# Side-Chain Recognition Between a Nanobody and a PepSY-like Protein

The target was a beta-lactamase-inhibitor-like, PepSY-like domain-containing protein from Bacteroidota.

Target sequence: MAAILISGACTRANGQNRTKEAPEKVAIYLRSIEIKKEKHLLMFDSNGNFATDSLKTIIRAGGSVFWELDPSSGIKKIERIYPSRARKIFTEDAKKQVFGKGFKLKVPDNIPENTEEEYIIEYIDQDNLNVKIDPYIRIED

Starting nanobody: DVQLVESGGGLVQPGGSLRLSCAASESTEDYTFIAWYRQGPGEQRELVAVINRQSNAFYADSVKGRFTISRDNAKNMVYLLMSNLRPEDTAVYYCNRIGRGPWGQGTQVTVSS

Predicted complex (target, then binder):
Amino acid sequence: MAAILISGACTRANGQNRTKEAPEKVAIYLRSIEIKKEKHLLMFDSNGNFATDSLKTIIRAGGSVFWELDPSSGIKKIERIYPSRARKIFTEDAKKQVFGKGFKLKVPDNIPENTEEEYIIEYIDQDNLNVKIDPYIRIED
Amino acid sequence: DVQLVESGGGLVQPGGSLRLSCAASESTEDYTFIAWYRQGPGEQRELVAVINRQSNAFYADSVKGRFTISRDNAKNMVYLLMSNLRPEDTAVYYCNRIGRGPWGQGTQVTVSS
Repeated sequence: MAAILISGACTRANGQNRTKEAPEKVAIYLRSIEIKKEKHLLMFDSNGNFATDSLKTIIRAGGSVFWELDPSSGIKKIERIYPSRARKIFTEDAKKQVFGKGFKLKVPDNIPENTEEEYIIEYIDQDNLNVKIDPYIRIED
Repeated sequence: DVQLVESGGGLVQPGGSLRLSCAASESTEDYTFIAWYRQGPGEQRELVAVINRQSNAFYADSVKGRFTISRDNAKNMVYLLMSNLRPEDTAVYYCNRIGRGPWGQGTQVTVSS
């Protein structure tokens, strides 16, 4: 079964003007779930968007993106968060935070509006399986 | 910080209905997501339902079609309406913000004939 995507107010793909500005900080919360006996990543962001595996998260150029594990998330740890192909928004991999299990990416200041990048979250689930999921980040103002 | 307090649990027969309440000490409009979780005997806590600010909702497959999460911002309340309850829905139910511990006391739901 394909991932269930529910559109949020901040994630319209048609490029129409919005009444809200893109945030300077966004947190992405992760949870392992099972759909038809297959493991998937349920993702929620602090802008109110959620999706299975393919979340698109909106951030302002120069902003900060945080990845955090929900308590009882079914995820033992995040191994690495890095760009899928090119380094447009991810000029470097996201960095593990000093305390806790989270990761952070500082977005460069001069990324053009509407730049979109597929990236990889690599993590270890409760069954010690290494899993990779390819969501997206998009720059808006 | 806001406190979230669960209530509305009880004993109910299979096929019955129950509405849980999650009361916030401050405005729920400040929270992007509020969620219901449950923990059955000897089990890990699992996500049941989530609601965002725009009242869009996510449901675990095990409860989809039977449970409804809703919010009333004027009263700073989030609700879980549980219908067609089954014995396997027996658990302590907790509400919390996504990505936030600690947990409250929860409210016990027992589905038994």

The target's site combined strands bearing Tyr29, Arg31, Leu42, Phe44 and Phe50 with loop residues such as Ser46, Asp70 and Pro71. Numbering is sequential along each chain and follows no antibody scheme. All structures were modeled, so every effect on binding is a prediction rather than a measurement. Each mutant was compared with the parent sequence, the best design up to that point.

## Phenylalanine 58 to leucine, isoleucine 98 to glutamate

Binder Phe58, in CDR2, rested against target Leu42 and Phe50, and Ile98, in CDR3, against target Tyr29 and Phe44. The double mutation was predicted to impair binding. No reliable pose emerged; a charge facing aromatic rings may have contributed.

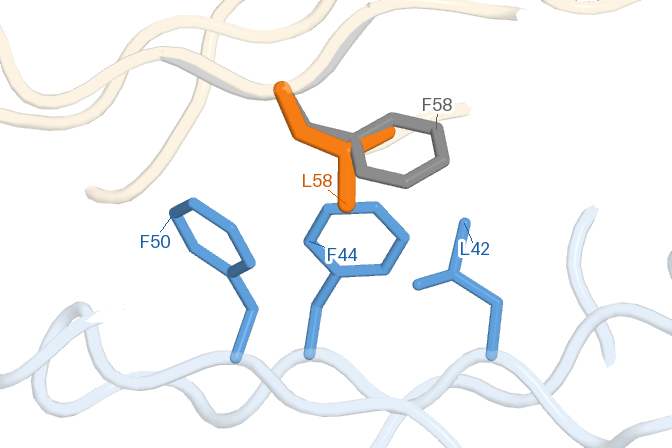
Phenylalanine 58 to leucine, overlaid on the parent pose near target Leu42, Phe44 and Phe50 (old side chain gray, new orange, target blue). Only one of the repeated predictions is pictured each time, with dashes for its possible hydrogen bonds; some don't hold up in repeat predictions, and the text doesn't count them.

## Isoleucine 98 to alanine

Here only the residue facing target Tyr29 and Phe44 changed. The calculation disfavored the mutant and could not place it reliably. A methyl group was probably too small to cover those rings.

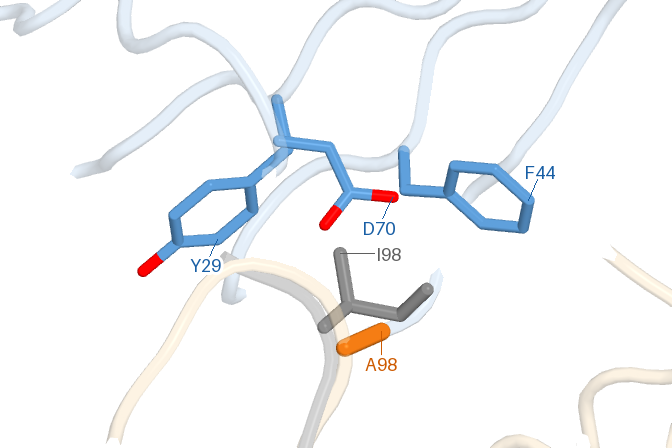
Isoleucine 98 to alanine, overlaid on the parent pose near target Tyr29, Phe44 and Asp70.

## Phenylalanine 33 to histidine, valine 50 to phenylalanine, arginine 100 to valine

Binder Phe33, in CDR1, covered target Phe44, Gly48 and Phe50. Val50 also met target Phe44, while Arg100 grazed target Pro71. The combination was predicted to be deleterious. Its pose was uncertain, perhaps because polarity and bulk changed together around Phe44.

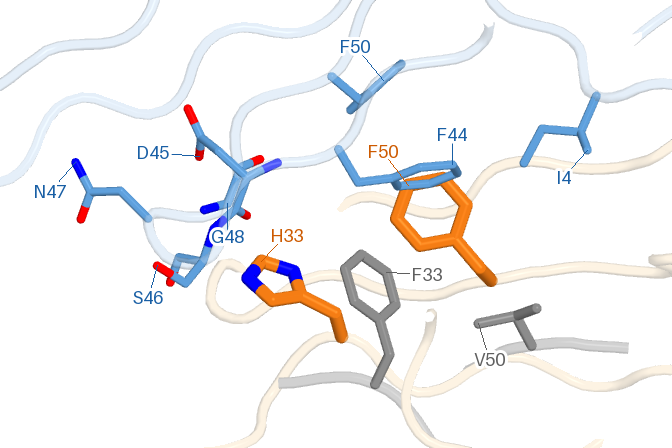
Phenylalanine 33 to histidine and valine 50 to phenylalanine, near target Phe44, Gly48 and Phe50.

## Glycine 99 to leucine

The backbone of binder Gly99 hydrogen-bonded to target Asp70. Leucine was computed to be unfavorable. No dependable pose resulted, suggesting that this backbone arrangement accommodated a side chain poorly.

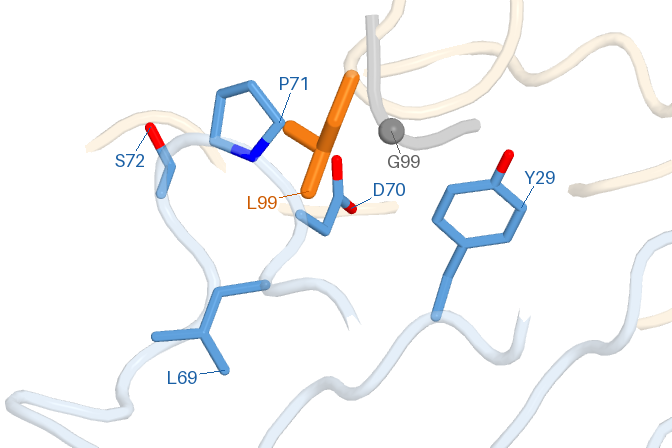
Glycine 99 to leucine, overlaid on the parent pose near target Tyr29 and Asp70.

## Asparagine 56 to aspartate, alanine 57 to threonine, arginine 100 to tyrosine

Binder Asn56 lay against target Phe50, which Ala57 brushed, and Arg100 grazed target Pro71. This mutant was predicted to bind far more tightly and replaced the starting design as the parent sequence.

In a shifted pose, Asp56 added target Cys10 and Ala13, binder Asp61 hydrogen-bonded to the target's Lys36 backbone, and binder Trp103 met Pro71. Thr57 and Tyr100 remained peripheral. Repositioning may explain the gain, but no single mutation could be credited.

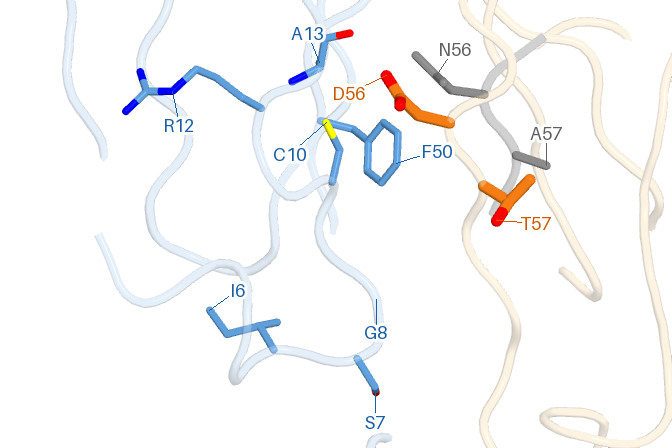
Asparagine 56 to aspartate and alanine 57 to threonine, near target Cys10, Ala13 and Phe50.

## Aspartate 56 to glutamate, glycine 99 to lysine

Binder Asp56 touched target Cys10, Ala13 and Phe50, and Gly99 bonded to target Asp70. The pair was predicted to impair binding severely. No trustworthy pose emerged, although lysine might in principle have paired with Asp70.

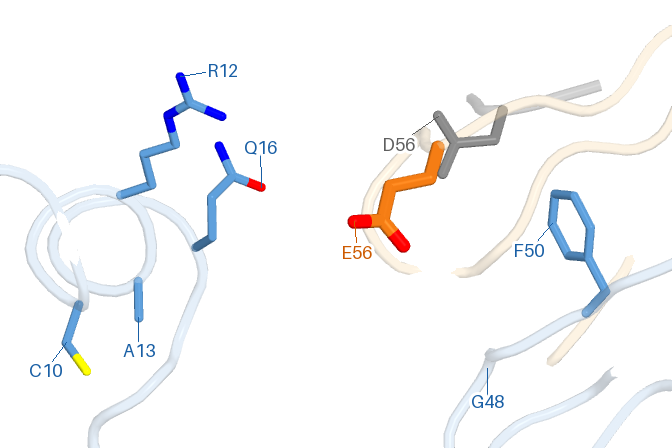
Aspartate 56 to glutamate, near target Cys10, Ala13 and Phe50.

## Phenylalanine 58 to proline, tyrosine 100 to asparagine

Binder Phe58 contacted target Ile33, Leu42 and Phe50, whereas Tyr100 skimmed target Pro71. The calculation strongly disfavored the mutant. Its placement was unresolved; proline may have both sacrificed hydrophobic contact and distorted the backbone.

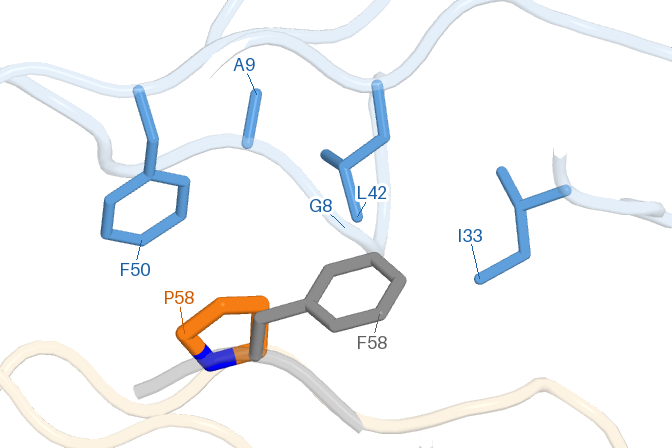
Phenylalanine 58 to proline, overlaid on the parent pose near target Ile33, Leu42 and Phe50.

## Threonine 28 to leucine, threonine 32 to isoleucine, phenylalanine 33 to glutamine

Binder Thr28 had no consistent partner, Thr32 brushed target residues 45–48, and Phe33 covered target Phe44, Gly48, Asn49 and Phe50. The mutant was predicted to bind more weakly. As the pose moved, Gln33 bonded to the target's Asp45 backbone but lost Asn49 and Phe50, possibly a poor exchange for aromatic packing.

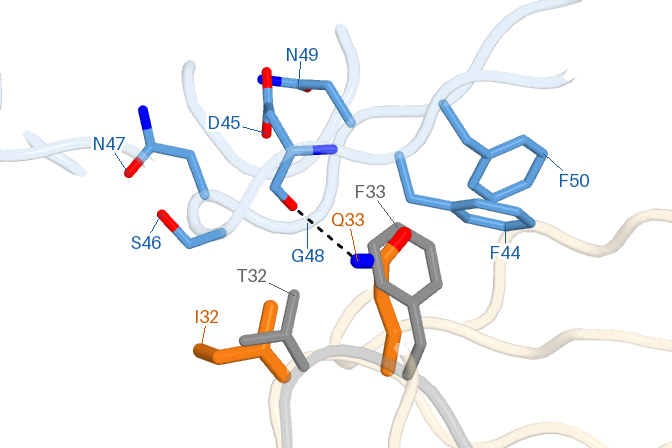
Phenylalanine 33 to glutamine and threonine 32 to isoleucine, near target Phe44 through Phe50.

## Glycine 101 to tyrosine

Binder Gly101 scarcely reached target Pro71. Tyrosine was predicted to improve binding and was retained. The pose adjusted and Tyr101 settled against Pro71, probably benefiting from the close fit that aromatic rings often make with proline.

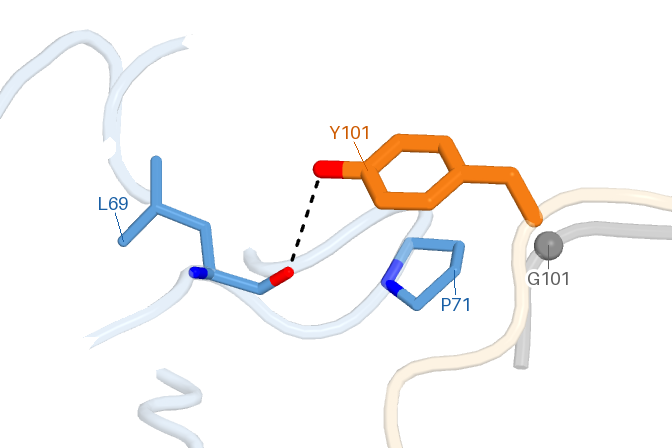
Glycine 101 to tyrosine, near target Leu69 and Pro71.

## Isoleucine 34 to proline, serine 55 to glycine

Neither binder residue touched the target consistently. The pair was computed to be favorable and entered the parent sequence. The replacements also lacked steady contacts, while binder Ile98 gained target Asp70 and Thr32 lost its hydrogen bond and packing with target Ser46. These contacts did not readily explain the gain.

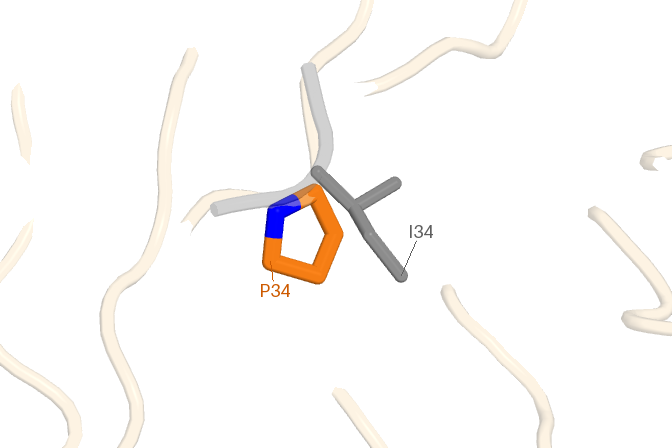
Isoleucine 34 to proline, with no target residue close enough to draw.

## Arginine 53 to asparagine

Binder Arg53 had no stable target partner. The mutation was predicted to be essentially neutral and was not kept. Asn53 was equally unengaged, which probably explained the tolerance despite some rearranged contacts elsewhere.

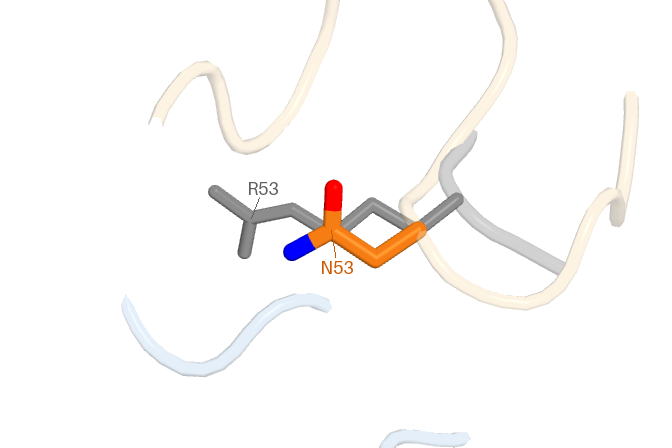
Arginine 53 to asparagine, with no target residue within drawing range.

## Isoleucine 98 to proline

Binder Ile98 lay against target Tyr29, Phe44 and Asp70. Proline was predicted to be highly deleterious. In an altered pose it retained only Phe44, suggesting that, like alanine, it could not span this patch.

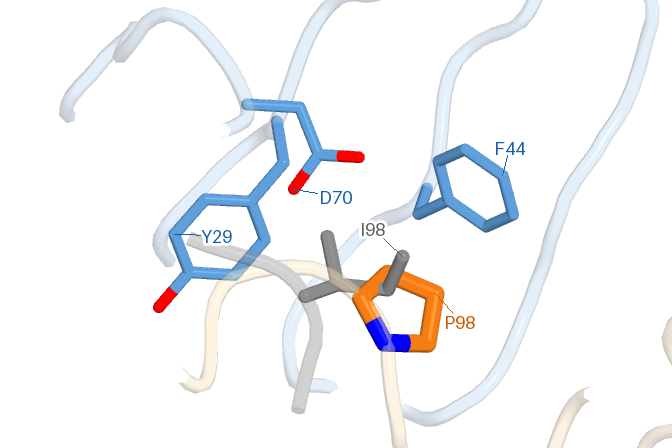
Isoleucine 98 to proline, near target Tyr29, Phe44 and Asp70.

## Threonine 32 to aspartate, phenylalanine 33 to leucine, glycine 99 to histidine

Binder Thr32 skimmed target Asp45, Ser46 and Gly48, Phe33 covered the patch around target Phe44, and Gly99 bonded to target Asp70. The mutant was predicted to bind much more weakly.

Asp32 had no steady partner, and Leu33 lost target Asn49. His99 touched target Tyr29 and Asp70 and bonded to Glu68, but the pose shifted. Hydrogen bonds from binder Tyr37 to target Asp70 and from binder Asn52 to target Gly48 disappeared, and the losses apparently outweighed the new contacts.

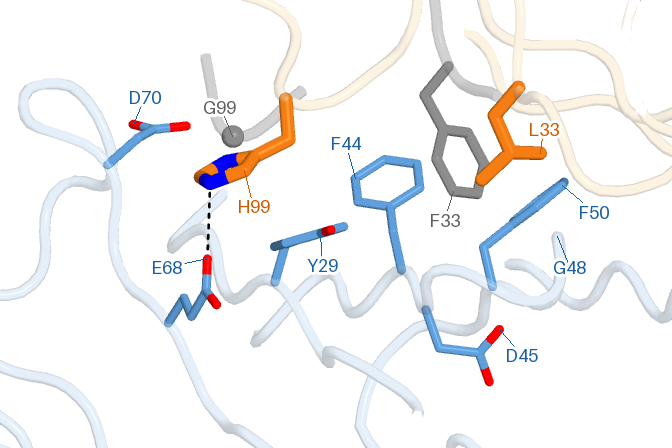
Phenylalanine 33 to leucine and glycine 99 to histidine, near target Tyr29, Phe44, Glu68 and Asp70.

## Valine 50 to alanine, glycine 99 to arginine

Binder Val50 adjoined target Phe44, and Gly99 bonded to target Asp70. The pair was computed to be very unfavorable. No credible pose was found; reduced packing, crowding near Asp70, or both could have been responsible.

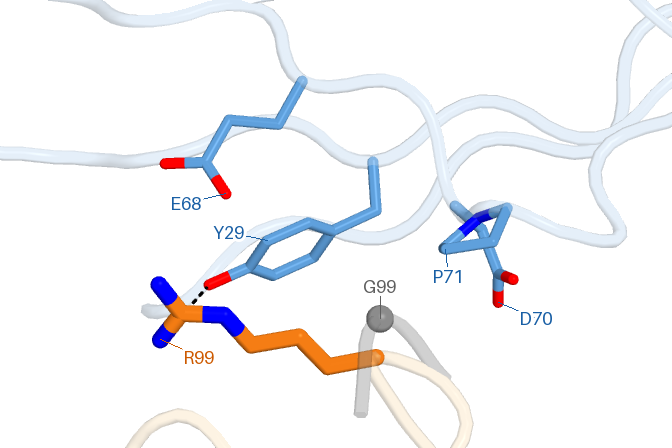
Glycine 99 to arginine, near target Tyr29, Glu68 and Asp70.

## Phenylalanine 58 to leucine, tyrosine 101 to phenylalanine

Binder Phe58 met target Ile33, Leu42 and Phe50, while Tyr101 rested on target Pro71 and hydrogen-bonded to the Leu69 backbone. The mutations were predicted to impair binding.

Leu58 exchanged target Ile33 for Ala13. Phe101 kept Pro71 but, lacking a hydroxyl, lost the Leu69 bond. The shifted pose also lacked the bond from binder Asp61 to target Lys36, and any of these losses may have mattered.

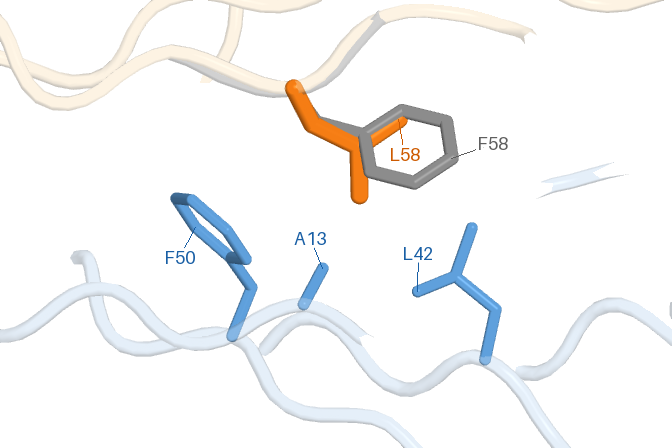
Phenylalanine 58 to leucine near target Ala13, Leu42 and Phe50, with the parent overlaid on the mutant pose.

## Valine 50 to glutamine, isoleucine 98 to valine

Both binder residues touched target Phe44, and Ile98 also reached Tyr29 and Asp70. The calculation heavily disfavored this mutant and left its pose uncertain. Added polarity and a shorter side chain plausibly eroded the nonpolar cover over Phe44.

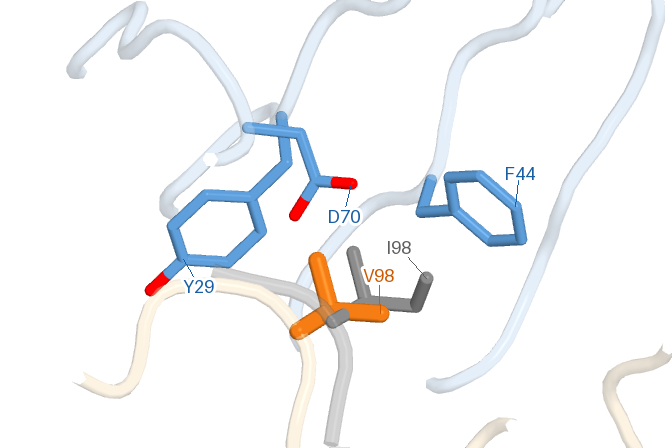
Isoleucine 98 to valine, overlaid on the parent pose near target Tyr29, Phe44 and Asp70.

## Aspartate 56 to threonine, glycine 99 to glutamate, tyrosine 100 to arginine

Binder Asp56 touched target Phe50, Gly99 bonded to target Asp70, and Tyr100 grazed target Pro71. The combination was predicted to be strongly deleterious.

Thr56 kept Phe50, while Glu99 met target Tyr29 and Arg100 met Asp70. In the changed pose, Asp70 lost its hydrogen bonds to binder residue 99 and Tyr37, the latter switching to target Arg31. Disruption around Asp70 was a likely contributor.

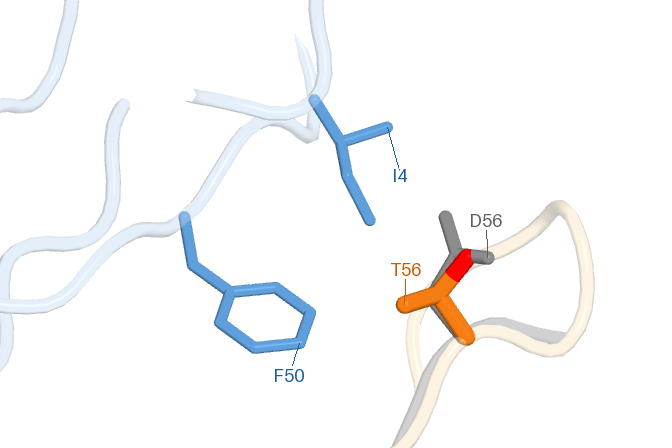
Aspartate 56 to threonine, near target Ile4 and Phe50.

## The resulting design and the target's preferences

The best design carried Pro34, Gly55, Asp56, Thr57, Tyr100 and Tyr101. It was predicted to bind far more tightly than the starting nanobody, with a confidently modeled interface.

Final sequence: DVQLVESGGGLVQPGGSLRLSCAASESTEDYTFPAWYRQGPGEQRELVAVINRQGDTFYADSVKGRFTISRDNAKNMVYLLMSNLRPEDTAVYYCNRIGYYPWGQGTQVTVSS

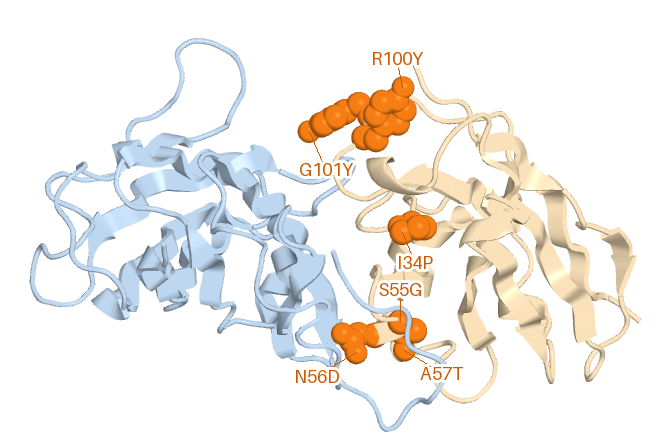
The final complex, with the target pale blue, the binder pale orange and mutated side chains as orange spheres.

The predictions favored a nonpolar binder surface over the target's strands: aromatic Phe33 and Phe58 around target Phe50, and aliphatic Leu47, Val50 and Ile98 over target Phe44, with Ile98 also reaching Tyr29. At the target's loop, they favored glycine at binder position 99, joining Tyr37 in hydrogen bonding to Asp70, and tyrosine at 101, engaging Pro71 and the Leu69 backbone. Binder Asn52 and Asp61 supplied further bonds to the target backbone. Asp56, Thr57 and Tyr100 were supported only as a group, as were Pro34 and Gly55.

The calculations argued against alanine or proline at binder position 98 and disfavored every mutant with a side chain at 99. Replacing binder Phe33, Val50 or Phe58 also fared poorly, although those changes were tested only alongside others.